# Reading a nanobody interface on a RelE/ParE toxin

An aspartate sits on a helix of the target, with glutamates on one side and nonpolar side chains on the other. The target is a type II toxin-antitoxin system RelE/ParE family toxin from Cytophagales, possibly one domain of it, and the binder is a 117-residue nanobody.

Target: MQKNLEYDVEFTFHAREDIREIVLWYRNEVEGLEDRFLISLKSSIDLIARNPTNYQVNFGVIRSILLNRFPYRVYYFIEEKVIKILAVIHLKRSPRYIRKRLK

Starting nanobody: EVQLVESGGGLVQPGGSLRLSCVGSGRNISYDNNGWYRQAPGQEPEFLARISASGRTYYADSVKGRFTISRDLAKSTVYLQMDYLKPEDTAVYYCNAMDDSGAYFAWGQGTQVTVSS

The two are predicted to dock like this:
């Protein structure tokens, strides 16, 4: 997270659970791969924080960004000066699953 | 909410050493999974080292043999010892921490390391 950001970033409980599960999955596949995922996640969060209104999604006020090199989207919304990270969801998940997770 | 703070960065000559520290607000993060990363201007972030909750360590090839991650459970601190520093080690260094239960996940704000003669 960059120090000059106008917004604070918070992760919901479910977003933290998503990240934990993804990290464990990649570590089990290849030792060290989870760190590449965490780097991609950090880069995307930094992009969101620099220009949080730059990304949009089809769920009302909820926005998303695709991770670089990993098949996941980060879903978030903006509340005052806080960016709330709601979920990190695999691209293969159904639209119904995604709607359930975000509401 | 856990906030992480890195310290120990600064200016050092090539061949020198620095020790970075990472502490968490209101939590002894040294019992959890901890990692060190860095980012130089205009480059992607780079993984350096990880210490798991069980104490197992893992290093990127680029720093193996020169950098050592460690922890002091009594002082609630995670360290990165950096030896034989080179100009290409110049970057902002970040720690992260995550517990196995998903109760928190955090990145620090970074500490600048500059290796220059």
């Amino acid at each position: 997270m960059q120090k000059n950001l106008e917004y604070d970033v918070e992760f919901t409980f479910h977003a933290r659970e998503d990240i934990r599960e993804i990290v464990l999955w990649y570590r089990n596949e290849v030792e060290g791969l989870e760190d590449r995922f965490l780097i991609s996640l950090k880069s995307s969060i930094d992009l969101i924080a620099r220009n949080p209104t730059n990304y949009q999604v089809n769920f009302g006020v909820i926005r998303s960004i695709l991770l670089n090199r990993f098949p996941y989207r980060v879903y978030y919304f903006i509340e005052e000066k806080v960016i709330k990270i709601l979920a990190v969801i695999h691209l293969k998940r159904s639209p119904r699953y995604i709607r359930k997770r975000l509401k | 909410e856990v906030q992480l703070v890195e310290s120990g960065g600064g200016l050092v000559q090539p061949g020198g050493s620095l020790r970075l520290s990472c502490v968490g607000s209101g939590r002894n993060i040294s019992y959890d999974n901890n990692g060190w990363y860095r980012q130089a201007p205009g480059q992607e972030p780079e993984f350096l080292a990880r210490i798991s909750a069980s104490g197992r360590t893992y290093y990127a090839d680029s720093v193996k043999g020169r950098f050592t991650i460690s922890r002091d459970l009594a002082k609630s601190t995670v360290y990165l010892q950096m030896d034989y520093l080179k100009p290409e080690d110049t970057a902002v260094y970040y720690c992260n921490a995550m517990d196995d239960s998903g109760a928190y996940f955090a990145w620090g704000q970074g500490t600048q390391v500059t290796v220059s003669s």

All structures and binding effects here come from computation, not measurement. Numbering is sequential along each chain, without an antibody scheme. Replacements are always in the binder, and each mutant is made from and compared with the best design so far.

## Y104R/F105R

Would you keep the Y104R/F105R mutant or drop it?

Prediction: Drop it; binding suffers badly. In CDR3, Y104 only grazes target R16, while F105 nestles against target F11, R16, I19, L38 and L41. The mutant has no reliable placement, perhaps because arginine brings charge into a largely nonpolar patch.

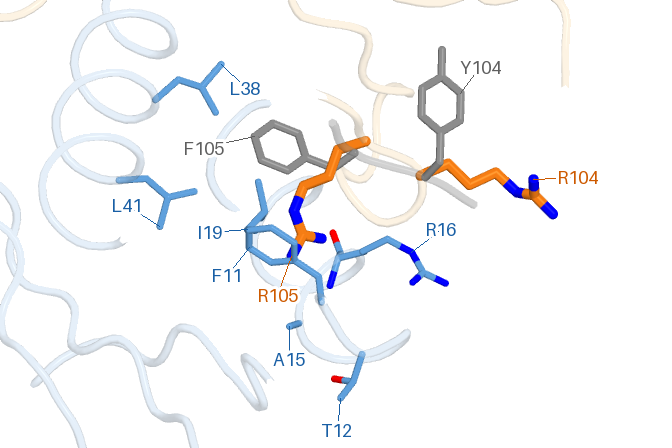
Y104R/F105R laid onto the earlier pose near target F11, R16 and L38, with old side chains gray, new ones orange and target residues blue. Here and below, any dashes link polar atoms that lie close in one sampled model; only those that persist from model to model count as bonds in the text.

## Y104Q/F105Y

How does Y104Q/F105Y change affinity for the target?

Prediction: Probably lowers it sharply. No dependable pose emerges. Tyrosine keeps the ring at 105 but adds a hydroxyl that may be costly to bury, and glutamine removes the ring at 104. Either could be responsible.

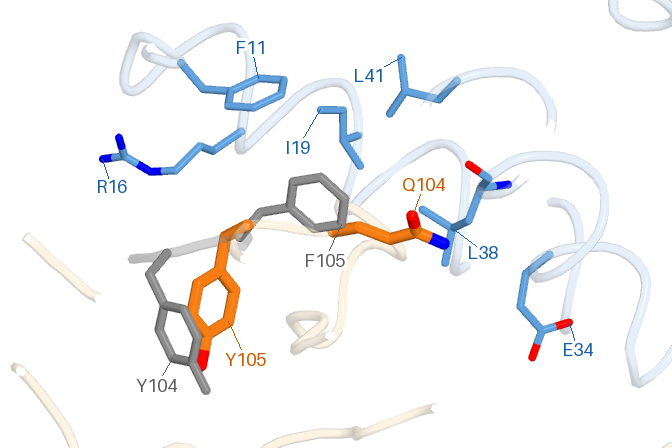
Y104Q/F105Y overlaid on the earlier pose near target F11, I19 and L38.

## M98V/F105W

Rate M98V/F105W: helps, hurts, or neutral?

Prediction: Hurts greatly. CDR3 residue M98 originally rests against target V23. Shorter valine may not reach it, and tryptophan may fit F105's space poorly, but the mutant's placement is too uncertain to tell.

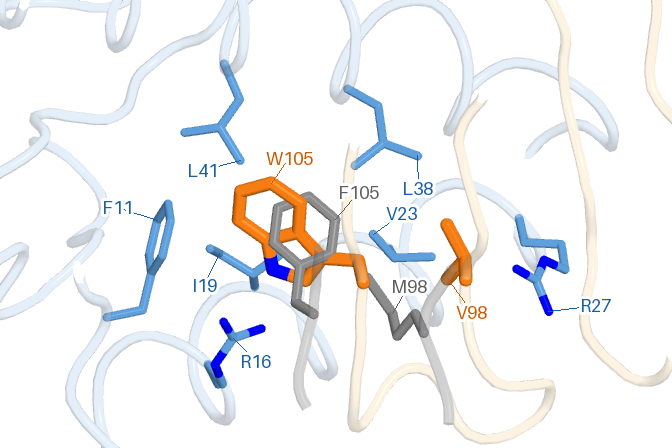
M98V/F105W near target I19, V23 and L38.

## G102Y/F105N

Is G102Y/F105N one to keep or to drop?

Prediction: Drop it; binding falls steeply. G102, in CDR3, skims target F13, R16, E17 and R20. With a ring added there and a small polar amide at 105, the binder finds no convincing pose. Lost nonpolar contact at 105 is a plausible cause.

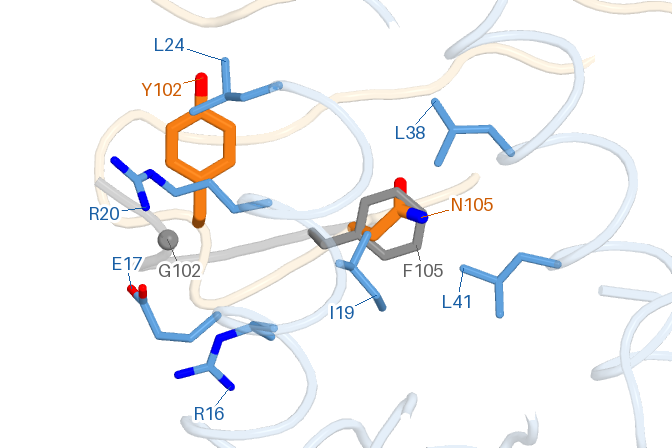
G102Y/F105N overlaid on the earlier pose near target R16, R20 and L38.

## Y58L/Y104T

What does Y58L/Y104T do to affinity?

Prediction: Probably reduces it a great deal. Y58, in CDR2, lies against the target loop at E31 and G32, and leucine offers nothing polar to that acidic area. Y104 also loses its ring, however, and no trustworthy pose remains to separate the effects.

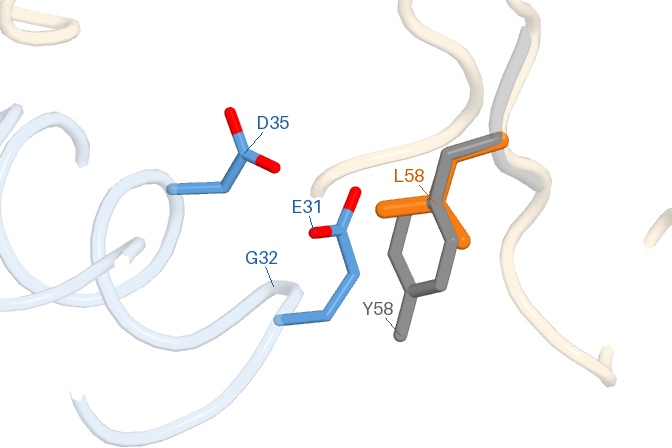
Y58L overlaid on the earlier pose near target E31, G32 and D35.

## S101Q/Y104T

Does S101Q/Y104T help, hurt, or make no difference?

Prediction: Hurts badly. The mutant cannot be placed reliably. In the starting design, CDR3 residue S101 just brushes target R20 and Y104 just brushes R16, so these contacts do not explain the loss.

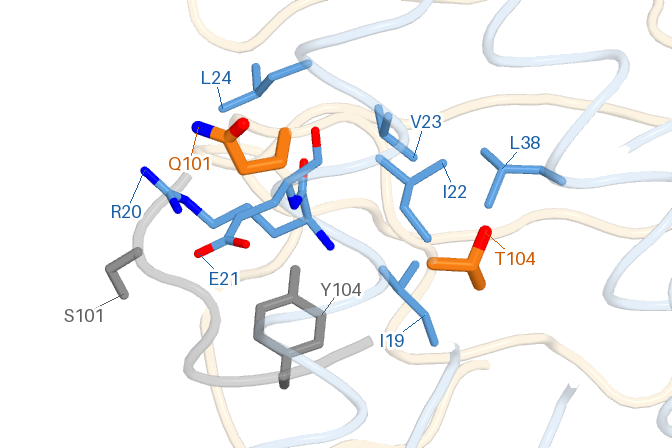
S101Q/Y104T overlaid on the earlier pose near target I19, R20 and V23.

## G102L/Y104S

Would you keep or drop G102L/Y104S?

Prediction: Drop it; binding is far weaker. Both original residues meet target R16 only lightly, yet the mutant has no settled pose. Exchanging a flexible glycine and a large ring together might reshape CDR3.

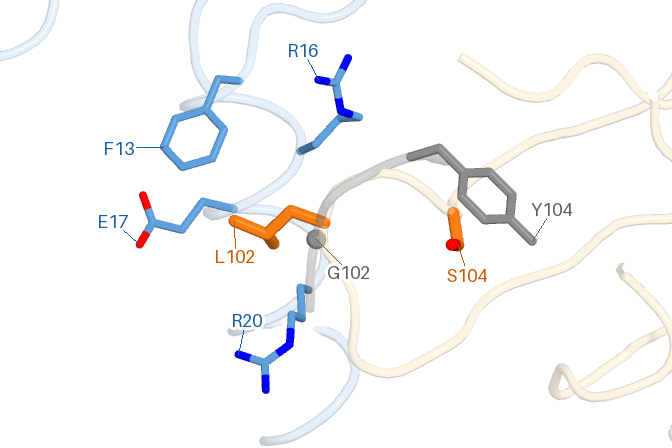
G102L/Y104S near target F13, R16, E17 and R20.

## Y104W/F105Y

How does Y104W/F105Y affect affinity?

Prediction: Probably lowers it severely. Both positions stay aromatic, but the fit against target F11, I19, L38 and L41 gives way to an uncertain placement. Rings alone appear insufficient, and their exact shape or polarity may matter.

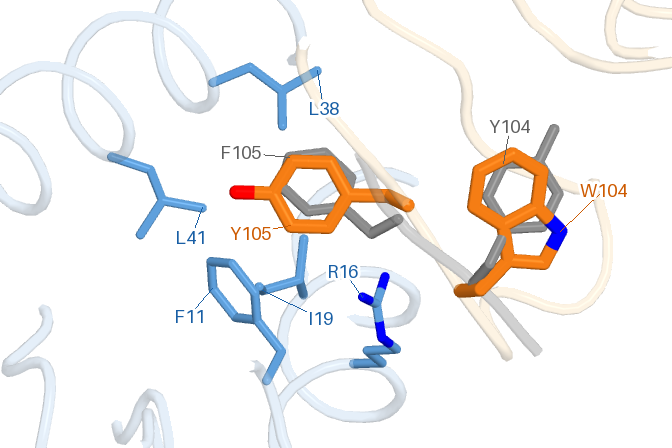
Y104W/F105Y near target F11, I19, L38 and L41.

## S101L/Y104W

Rate S101L/Y104W: helps, hurts, or neutral?

Prediction: Hurts greatly. Glancing contacts with target R20 and R16 are all that the old residues supply, yet no credible pose survives. The recurring losses when Y104 changes suggest that it may support the loop's shape.

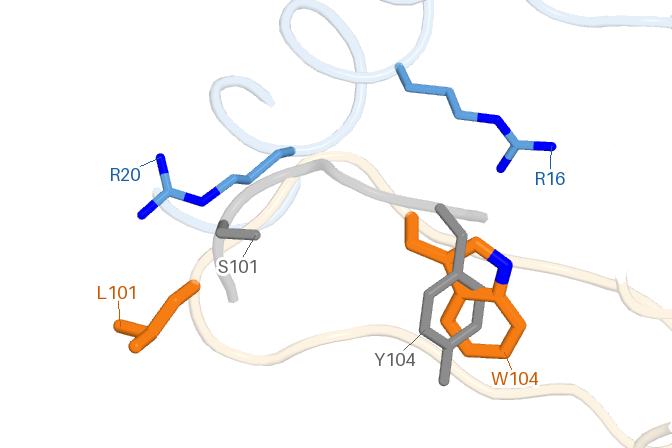
S101L/Y104W near target R16 and R20.

## S101Y/G102Q

Should S101Y/G102Q be kept or dropped?

Prediction: Either way; binding hardly shifts. Both new side chains only graze target R20, so this stretch seems to have room. Binder D100 gains contact with target L24 and a salt bridge to R27, while binder Y58 loses contact with target G32. The starting nanobody remains the best design so far.

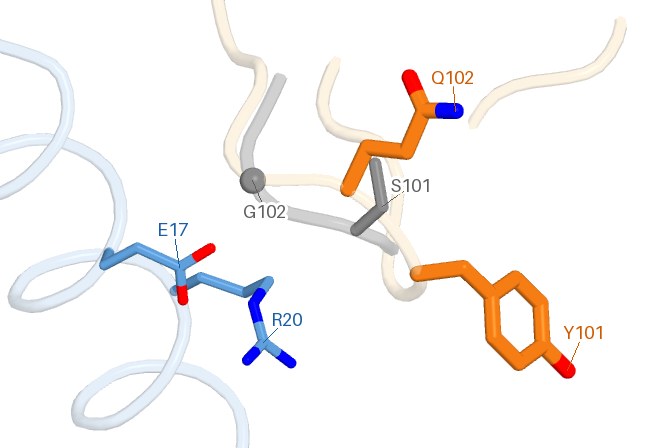
S101Y/G102Q near target E17 and R20.

## D100N/Y104W

How does D100N/Y104W change affinity?

Prediction: Probably lowers it sharply. D100, in CDR3, lightly touches target R20, and asparagine removes its negative charge beside that arginine. The mutant lacks a reliable pose, but so do the other Y104W mutants, so the charge cannot be singled out.

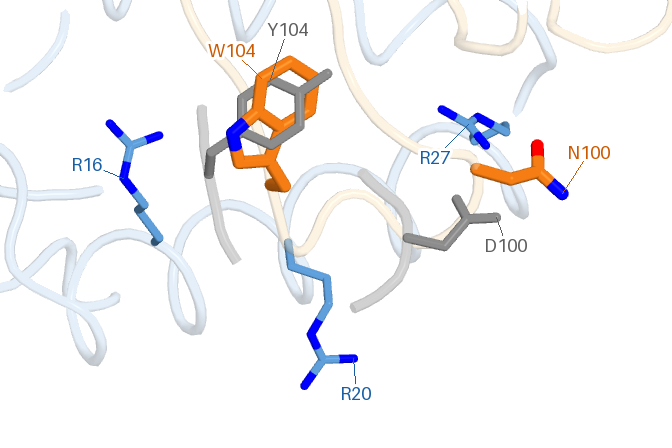
D100N/Y104W near target R16, R20 and R27.

## Y58R/A103S

Is Y58R/A103S helpful, harmful, or neutral?

Prediction: Helpful. R58 preserves the tyrosine's contacts with target E31 and G32 and adds salt bridges to E34 and D35, although binder R50 loses its bridge to E34. In CDR3, S103 retains alanine's backbone hydrogen bond to target R16.

Charge pairing is a likely reason for the gain, though neither replacement is tested alone. Both carry forward in the best design so far.

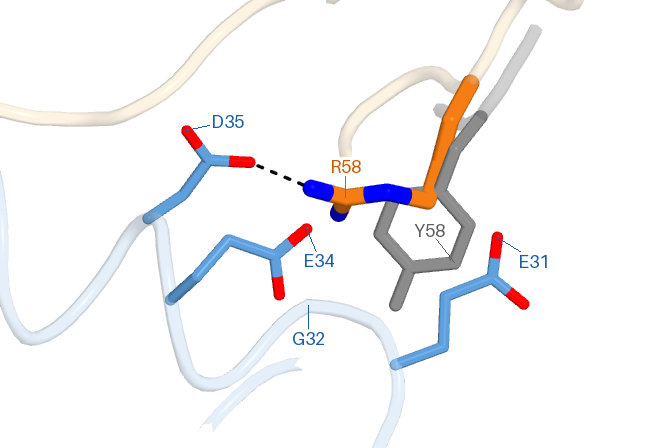
Y58R near target E31, G32, E34 and D35.

## N96S/F105I

Would you keep N96S/F105I or drop it?

Prediction: Drop it; binding suffers heavily. Serine loses the faint contact of CDR3 residue N96 with target L38, and I105 holds only F11 of phenylalanine's partners. The binder shifts, and its framework loses both Y37's hydrogen bond to target D35 and Y94's contact with target K42. Being nonpolar may not be enough at 105.

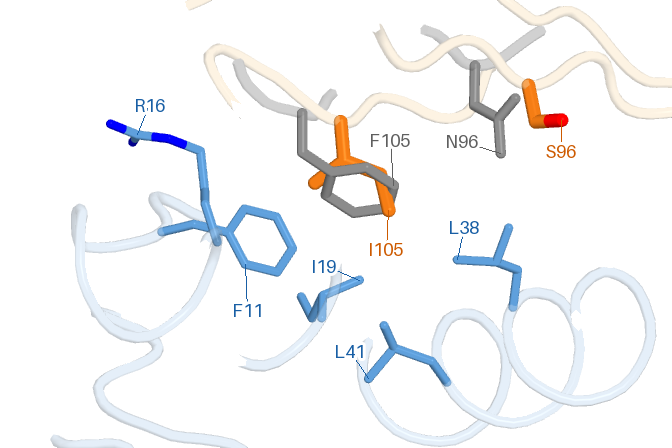
N96S/F105I near target F11, I19, L38 and L41.

## D99P/F105W

What does D99P/F105W do to affinity?

Prediction: Probably cuts it substantially. W105 still meets target F11, I19, L38 and L41, but no longer rests against R16. In CDR3, P99 skims target R20 as aspartate does. The larger ring, the lost charge or a stiffer backbone could each contribute.

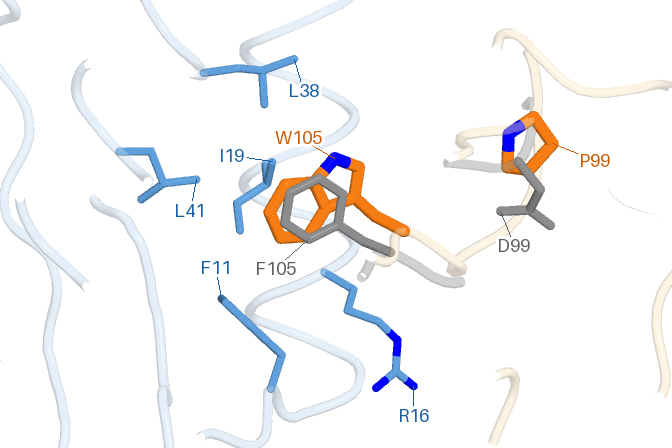
D99P/F105W near target F11, R16, I19 and L38.

## S52L/G102A

Rate S52L/G102A: helps, hurts, or neutral?

Prediction: Helps. In CDR2, S52 has no lasting target contact, whereas L52 reaches target R27. A102 turns glycine's light touches into close contact with target R16, E17 and R20, and its backbone hydrogen-bonds to R16.

Added nonpolar surface plausibly fills gaps along these long side chains, though the credit cannot be divided. Both replacements join the best design so far.

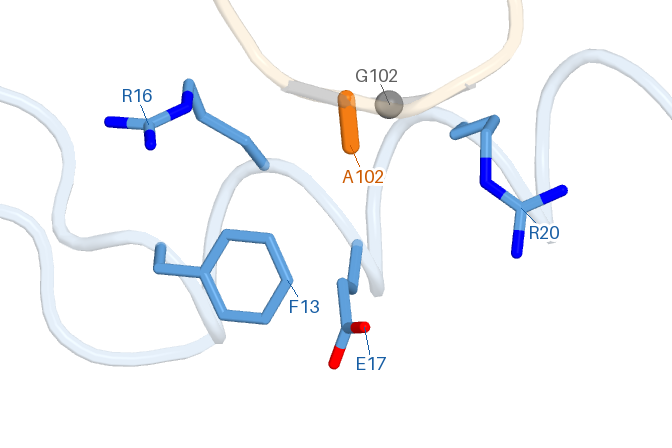
G102A near target F13, R16, E17 and R20.

## A53P/S101N

Is A53P/S101N one to keep or to drop?

Prediction: Keep it; binding improves. Position 53, in CDR2, makes no stable target contact before or after, and N101 brushes target F13 and R20 just as serine does. Binder M98 gains contact with target L38, while M98 and A102 lose their close fit against target R20.

These contacts do not clearly explain the gain, though proline might steady CDR2. Both replacements are retained.

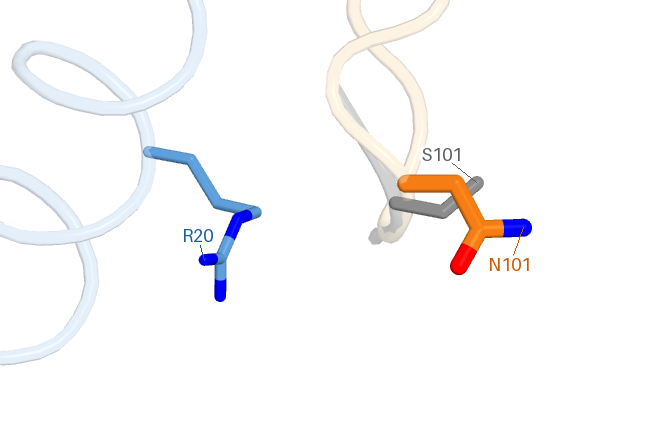
S101N near target R20.

## The resulting design

The best design overall carries S52L/A53P/Y58R/S101N/G102A/A103S. It is predicted to bind far better than the start, with a confidently modelled interface.

Final nanobody: EVQLVESGGGLVQPGGSLRLSCVGSGRNISYDNNGWYRQAPGQEPEFLARILPSGRTRYADSVKGRFTISRDLAKSTVYLQMDYLKPEDTAVYYCNAMDDNASYFAWGQGTQVTVSS

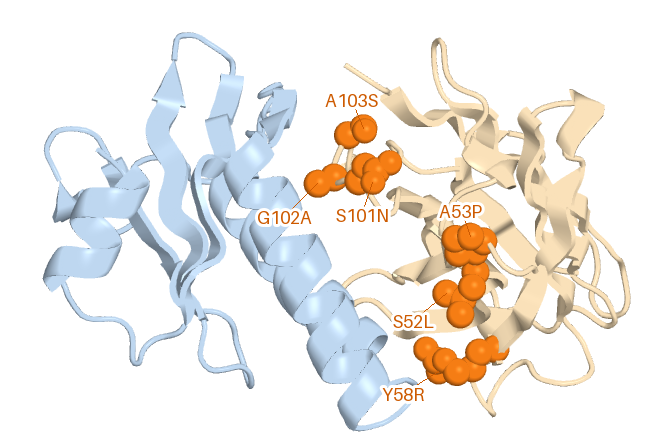
The final complex, with the target pale blue, the binder pale orange and side chains that differ from the start as orange spheres.

## What this target wants from a binder

The predictions favor phenylalanine at binder position 105, against target F11, R16, I19, L38 and L41. Around it, binder M98 covers target V23 and L38, W107 covers L41 and K42, Y94 meets K42, and P45 and Y37 meet I39.

At the acidic patch, they favor positive and hydrogen-bonding side chains. Binder R50 and R58 form salt bridges with target D35, Y37 hydrogen-bonds to it, and binder R56 pairs with target E31. Elsewhere, binder E44 pairs with target R69.

At the edges, the favored design has leucine at 52 against target R27 and alanine at 102 against target R16 and E17. Position 101 accepts serine, tyrosine or asparagine.

The predictions argue against replacing F105 or Y104, even with another aromatic residue. Every mutant that changes either fares far worse, although each also carries a second replacement. Y104 scarcely meets the target, so a light contact is no guarantee that a residue is free to change.